The target was the iron-sulfur cluster assembly accessory protein from an Archaeoglobi archaeon.

Target sequence: MVSISEEAIEEIKNVMEAEGLENSYLRIYISGVNCSGVQFGLALDDEVREGDVKTEIGGINVVYEEILEDYLKDIEISVIDTEFGKRFLIKTSSPDFCGSCGGC

Starting nanobody, numbered sequentially along its chain: QVQLVESGGGLVQAGDSLRLACAASGITSSIKLMGWFRQAPGKEREYIARISRRGAYIYYADSVKGRYTISRDNAKNTAYLQMNSLKPEDTANYYCAASRRPRLYAPDYNYDYWGQGTQVTVSS

Backbone model:
Amino acid sequence: MVSISEEAIEEIKNVMEAEGLENSYLRIYISGVNCSGVQFGLALDDEVREGDVKTEIGGINVVYEEILEDYLKDIEISVIDTEFGKRFLIKTSSPDFCGSCGGC
Amino acid sequence: QVQLVESGGGLVQAGDSLRLACAASGITSSIKLMGWFRQAPGKEREYIARISRRGAYIYYADSVKGRYTISRDNAKNTAYLQMNSLKPEDTANYYCAASRRPRLYAPDYNYDYWGQGTQVTVSS
């Protein structure tokens, strides 16, 4: 199950409002694959496609392809404060991305 | 449908500044995000900065925070990267990229359009 922290929900809504995209969806997708596993991405999307799962988390409409369900079951989306604003973090049930290819 | 052309690269000394530009042409109304990436020989492409269409959502990689500034001029469909206090480690091909959708998480390399790159060389 995808979880989104209260602070991340607020920041997503702030980005939507600031960019004039209040009616968009938060799309979770695979942005790449490396030797440590799957890399996730977050985008604002204006459409729902066949094969998407639609859900709502804290007033955010969330979409993702159904085939990703097993990859997304334990992801946590949060934010941290930086001197340049908030930055989104995505954590998975996998504790790190170190693997046989020497990643970390 | 969208073409990106980078300019402003060159050879400079450590401590110098450079300003890169990325001019977009074609169906530019579809662009929601513009970003800058770099790649040194033998290394993976590094995501360094991005800016949303309205400028409200900006990101910098830790490696360039405080030294680089991204901006854009929507009337010219152009994004800029101001690079200050350049170091030899900043030597790379710098690539502009554009996305039809805002991308909230960084790094994210799934941009729809890419430029051909402009070389920045910083000598010590």

Nothing here was measured: all structures and effects on binding were computed predictions.

## Mutant 1: D108->N

The predicted consequence of D108->N was a large loss of binding. The aspartate had rested against target Y29 and hydrogen-bonded to it. The mutant could not be placed reliably on the target, leaving the cause unclear, and the starting design remained the incumbent.

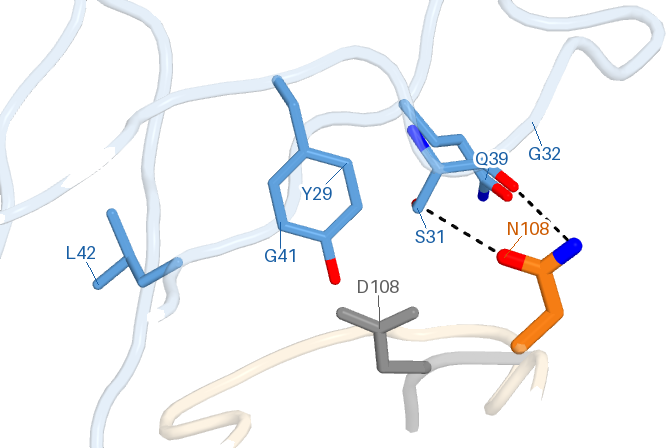
D108->N near target Y29, S31 and Q39, with the old side chain gray, the new one orange and target residues blue. Only one of the repeated predictions is pictured each time, with dashes for its possible hydrogen bonds; the text goes by what most predictions agree on, which may be fewer bonds.

## Mutant 2: G55->A and Y105->H

G55->A with Y105->H rendered the binder less potent in the prediction. Position 55 only grazed target E19 either way. Y105 had nestled against target L42, F88, L89 and I90, and histidine lost F88. A smaller, more polar ring may suit this greasy patch less well, though the alanine could also have mattered.

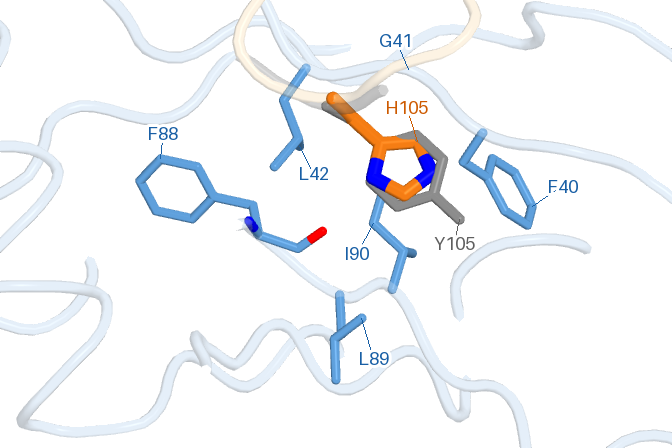
Y105->H beside target L42, F88, L89 and I90.

## Mutant 3: A56->L and R101->Y

With A56->L and R101->Y installed, the nanobody was predicted to be a far inferior binder. A56 had made a backbone hydrogen bond to target E19, and R101 a salt bridge to target D45. No trustworthy complex emerged, so crowding by leucine and loss of the charge pair were only possible explanations.

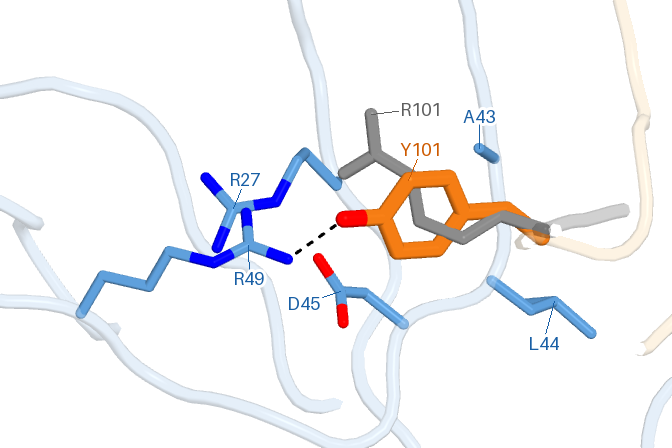
R101->Y near target R27, D45 and R49.

## Mutant 4: R103->L

R103->L left the modelled hold on the target tighter. Arginine had hydrogen-bonded to target Y29, whereas leucine merely brushed target Y29, L42 and A43. Such light contacts hardly explained the gain, although a compact, uncharged side chain may be easier to accommodate there. This mutant became the incumbent.

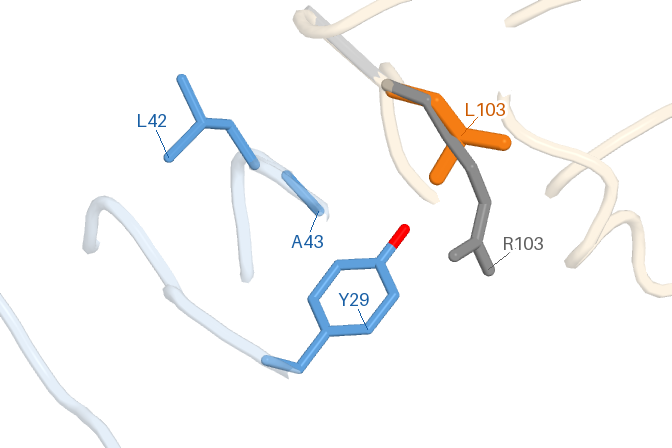
R103->L beside target Y29, L42 and A43.

## Mutant 5: S52->E and P102->N

Introducing S52->E and P102->N gave much looser predicted binding. Serine's hydrogen bond to target E19 gave way to a close, probably repulsive approach of negative charges. N102 kept proline's backbone bond to target L44 but no longer packed against that residue. Either replacement could have hurt.

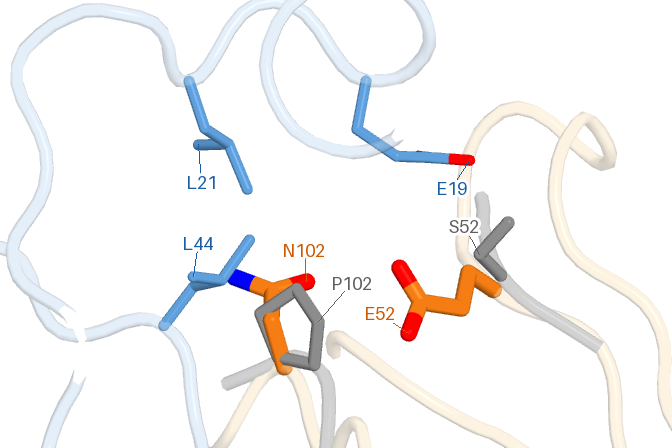
S52->E and P102->N with target E19, L21 and L44.

## Mutant 6: L103->I and Y105->D

The computed effect of L103->I with Y105->D was a large reduction in binding. Isoleucine made the same faint contacts as leucine. D105 formed a backbone bond to target L42 but lost tyrosine's reach to target L89 and I90. A short, charged side chain in a hydrophobic patch seemed the likelier culprit.

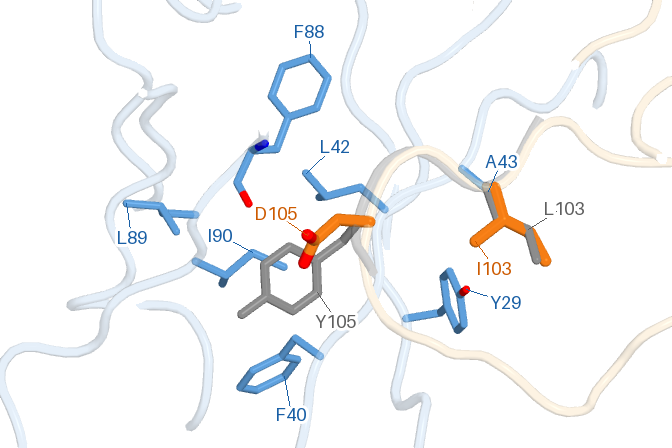
L103->I and Y105->D with target Y29, L42, F88, L89 and I90.

## Mutant 7: S52->N and R54->N

For S52->N with R54->N, the predicted consequence was a large loss of binding. Both original residues had hydrogen-bonded to target E19, R54 through its backbone. The asparagines may have disturbed the loop around that glutamate, but there was no dependable structure to inspect.

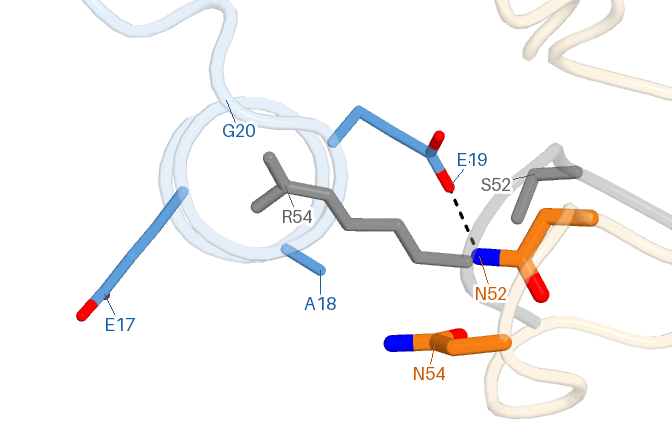
S52->N and R54->N near target A18, E19 and G20.

## Mutant 8: P102->L and D108->N

P102->L with D108->N raised the binder's predicted potency, and both were carried forward. Leucine kept the backbone bond to target L44 and extended its packing from target L21 and L44 to V15 and E19. N108 left target Y29 to hydrogen-bond with S31 and Q39. Binder K32 gained a salt bridge to target D46, while R101 lost its own to target D45.

D108->N alone had fared very badly, so its effect apparently depended on its neighbors, now including L102 and L103.

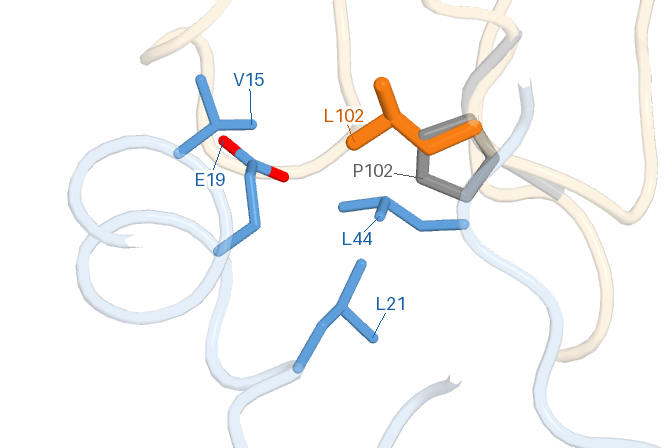
P102->L among target V15, E19, L21 and L44.

## Mutant 9: R54->V

Carrying R54->V, the nanobody was modelled as an inferior binder. Valine still touched target E19, but the backbone hydrogen bonds from binder positions 53, 54 and 55 to that glutamate vanished, while one from Y57 appeared. The beta-branched side chain probably favored a different loop shape.

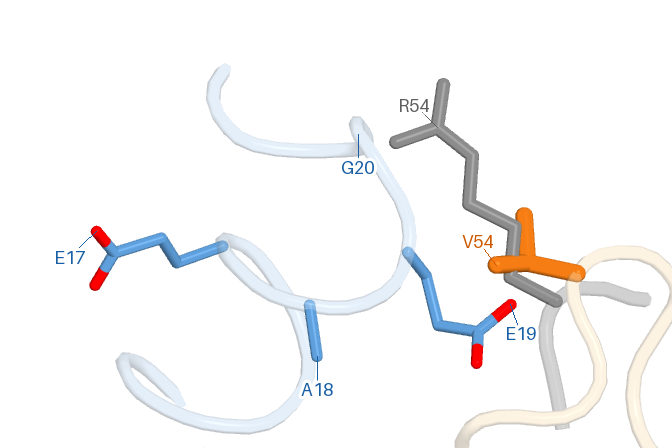
R54->V near target E17, A18, E19 and G20.

## Mutant 10: L104->H and N110->S

L104->H and N110->S left the predicted grip far looser. L104 had lain against target L42, L44 and F88, its backbone bonded to L42, which histidine scarcely reached. S110 lost asparagine's bonds to target Y29 and S31, and the whole binder shifted. Losing a hydrophobic anchor plausibly contributed.

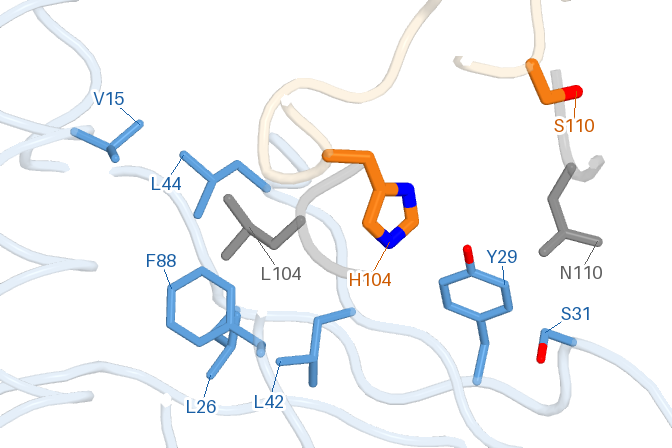
L104->H and N110->S with target Y29, S31, L42, L44 and F88.

## Mutant 11: R54->K

Introducing R54->K held predicted binding about steady, so the incumbent stayed. Lysine preserved both the backbone bond and the packing with target E19. Set beside valine, this suggested that a long, unbranched side chain sustained the loop's shape.

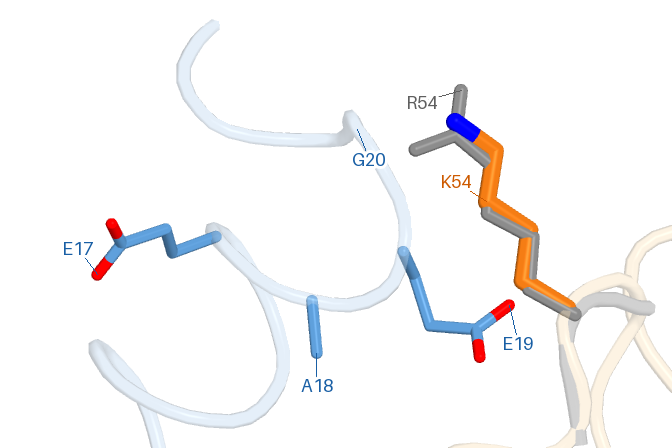
R54->K near target E17, A18, E19 and G20.

## Mutant 12: K32->N and N110->Y

Against the incumbent, the computed effect of K32->N with N110->Y was reduced binding. N32 lost lysine's salt bridge to target D46 and only skimmed target L21. Y110 did not maintain the contacts with target Y29 and S31. With polar interactions lost at both sites, neither replacement could be singled out.

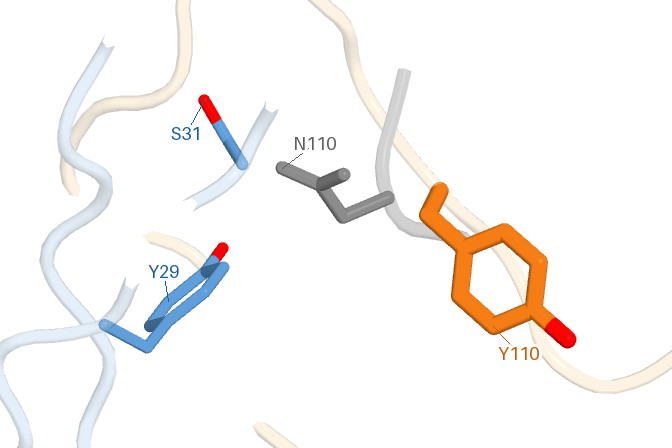
N110->Y beside target Y29 and S31.

## Mutant 13: P107->Y

P107->Y made essentially no difference to predicted binding and was not kept. Proline had leaned on target S31 and F40, while tyrosine found no lasting contact, and binder N108 lost its bonds to target S31 and Q39. The returning salt bridge from R101 to target D45 may have compensated.

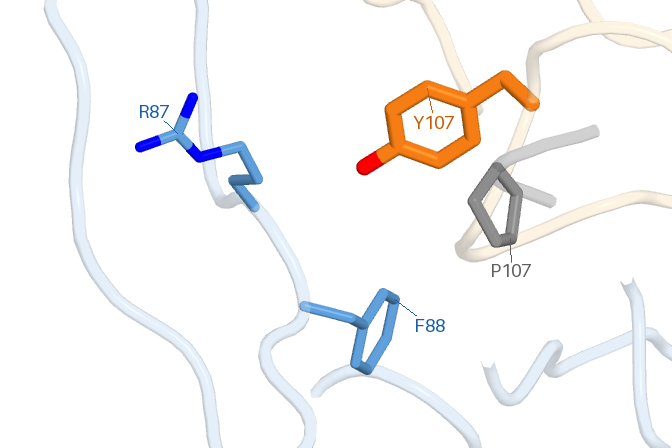
P107->Y with target R87 and F88, the old binder laid onto the new pose.

## Mutant 14: N110->L

N110->L rendered the binder neither clearly more nor less potent in the prediction, and the incumbent stood. Leucine gave up the hydrogen bonds to target Y29 and S31, while binder R101 again paired with target D45. Those hydrogen bonds therefore looked dispensable, or at least replaceable.

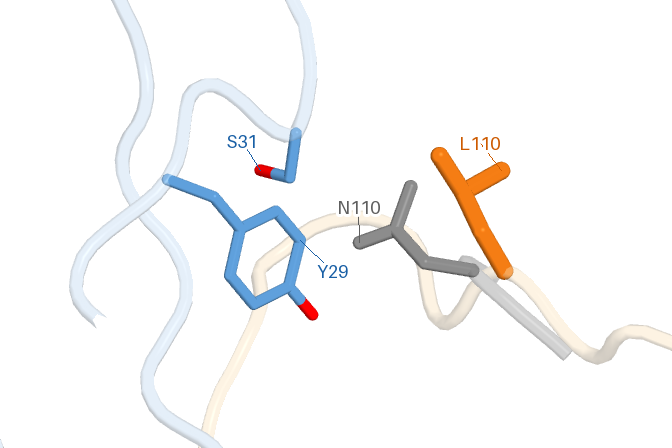
N110->L beside target Y29 and S31.

## Mutant 15: R53->K and Y59->P

With R53->K and Y59->P installed, the nanobody was predicted to be a superior binder and became the incumbent. Lysine retained arginine's backbone bond to target E19, and proline dropped tyrosine's contact with target R87. The contacts did not explain this improvement.

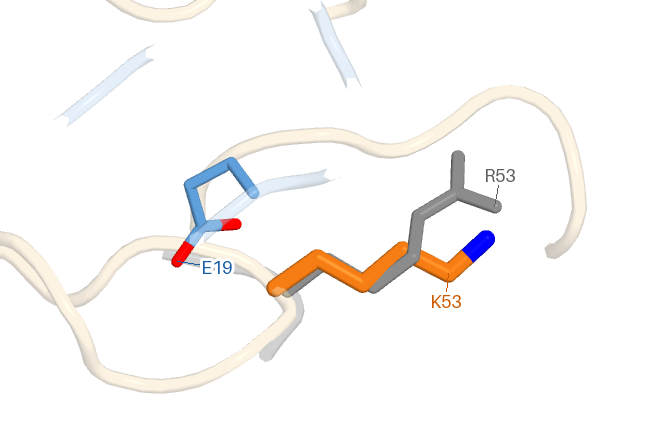
R53->K beside target E19.

## Mutant 16: K53->R and L102->P

The reversions K53->R and L102->P left the modelled hold looser. Both positions kept their backbone bonds, but proline lacked leucine's packing against target E19, and binder K32 lost target L21 and D46. This fitted a benefit from leucine at 102 without isolating it.

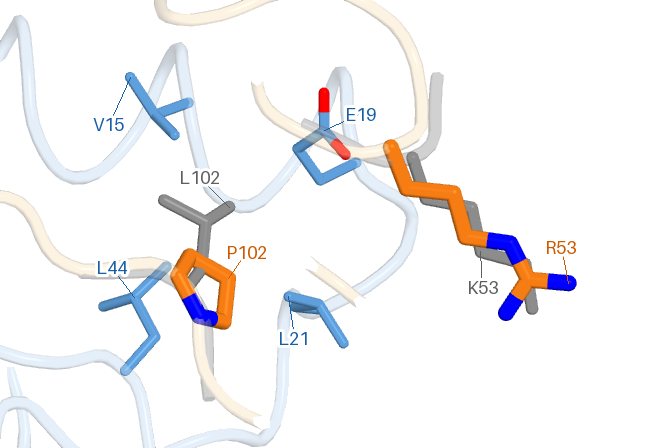
K53->R and L102->P with target V15, E19, L21 and L44.

## Mutant 17: R101->L and N108->Q

When R101->L and N108->Q were introduced, predicted binding stayed about level, and neither was retained. Leucine covered target A43 and D45 as arginine had, without a positive charge near target R27. Glutamine preserved the bonds to target S31 and Q39 and added packing. Any benefit may have been offset as binder K32 and L102 lost their packing against target L21.

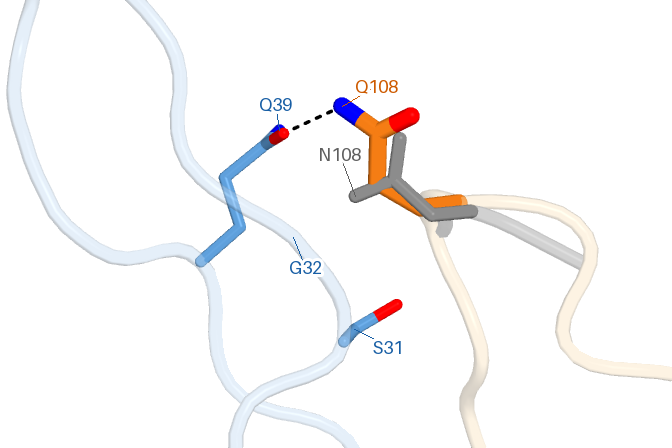
N108->Q beside target S31, G32 and Q39.

## Mutant 18: K53->N and Y57->W

The predicted effect of K53->N with Y57->W was a large reduction in binding. Binder positions 53 and 54 lost their backbone bonds to target E19. W57 gained such a bond and still touched target V15, but lost tyrosine's contact with target F88. Either replacement may have unsettled the loop.

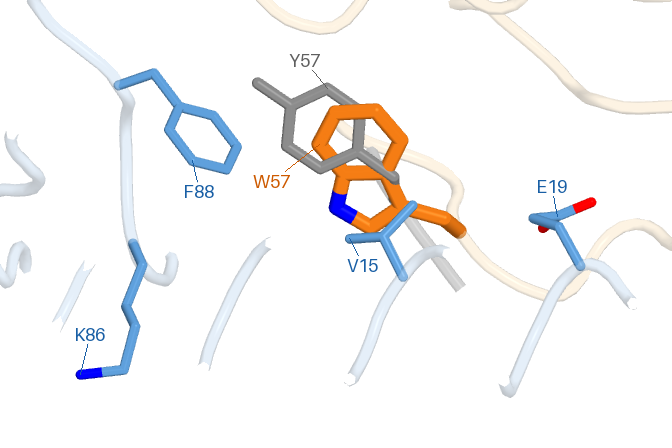
Y57->W among target V15, E19, K86 and F88.

## What this target wants from a binder

The best design was mutant 15, carrying R53->K, Y59->P, P102->L, R103->L and D108->N. It had a confidently modelled interface and was predicted to bind far better than the start.

Final sequence: QVQLVESGGGLVQAGDSLRLACAASGITSSIKLMGWFRQAPGKEREYIARISKRGAYIPYADSVKGRYTISRDNAKNTAYLQMNSLKPEDTANYYCAASRRLLLYAPNYNYDYWGQGTQVTVSS

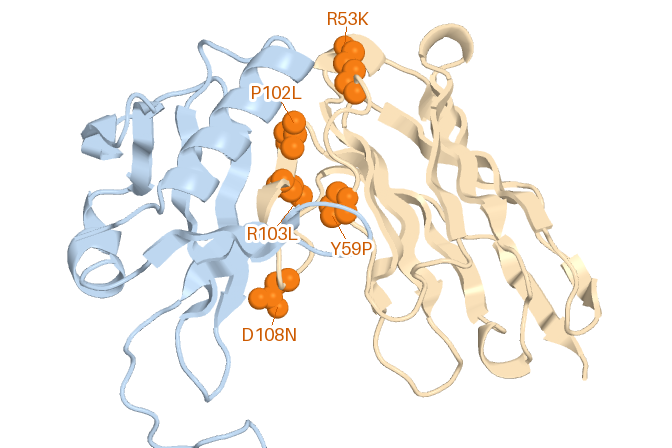
The whole final complex, with the target pale blue, the binder pale orange and side chains that differ from the start as orange spheres.

The predictions favored a hydrophobic stretch in the binder's CDR3 loop, its backbone paired with target L42 and L44. Binder L102, L104 and Y105 covered the nonpolar surface from target L21 to F88 and I90, and leucine beat arginine at 103. Every mutant with a more polar residue at 102, 104 or 105 fared worse, though each carried a second replacement.

They also favored a CDR2 loop that cradled target E19, with a small hydrogen-bond donor at binder position 52, backbone bonds from 53 through 56, and arginine or lysine at 54. Binder Y57 supplied aromatic packing, and K32 a positive partner for target D46. Binder positions 101, 107 and 110 were more forgiving, and an amide suited 108 once the nearby leucines were present.

Beyond keeping the hydrophobic anchors, the predictions argued against valine at binder position 54 and, less directly, against negative charge or added bulk around target E19.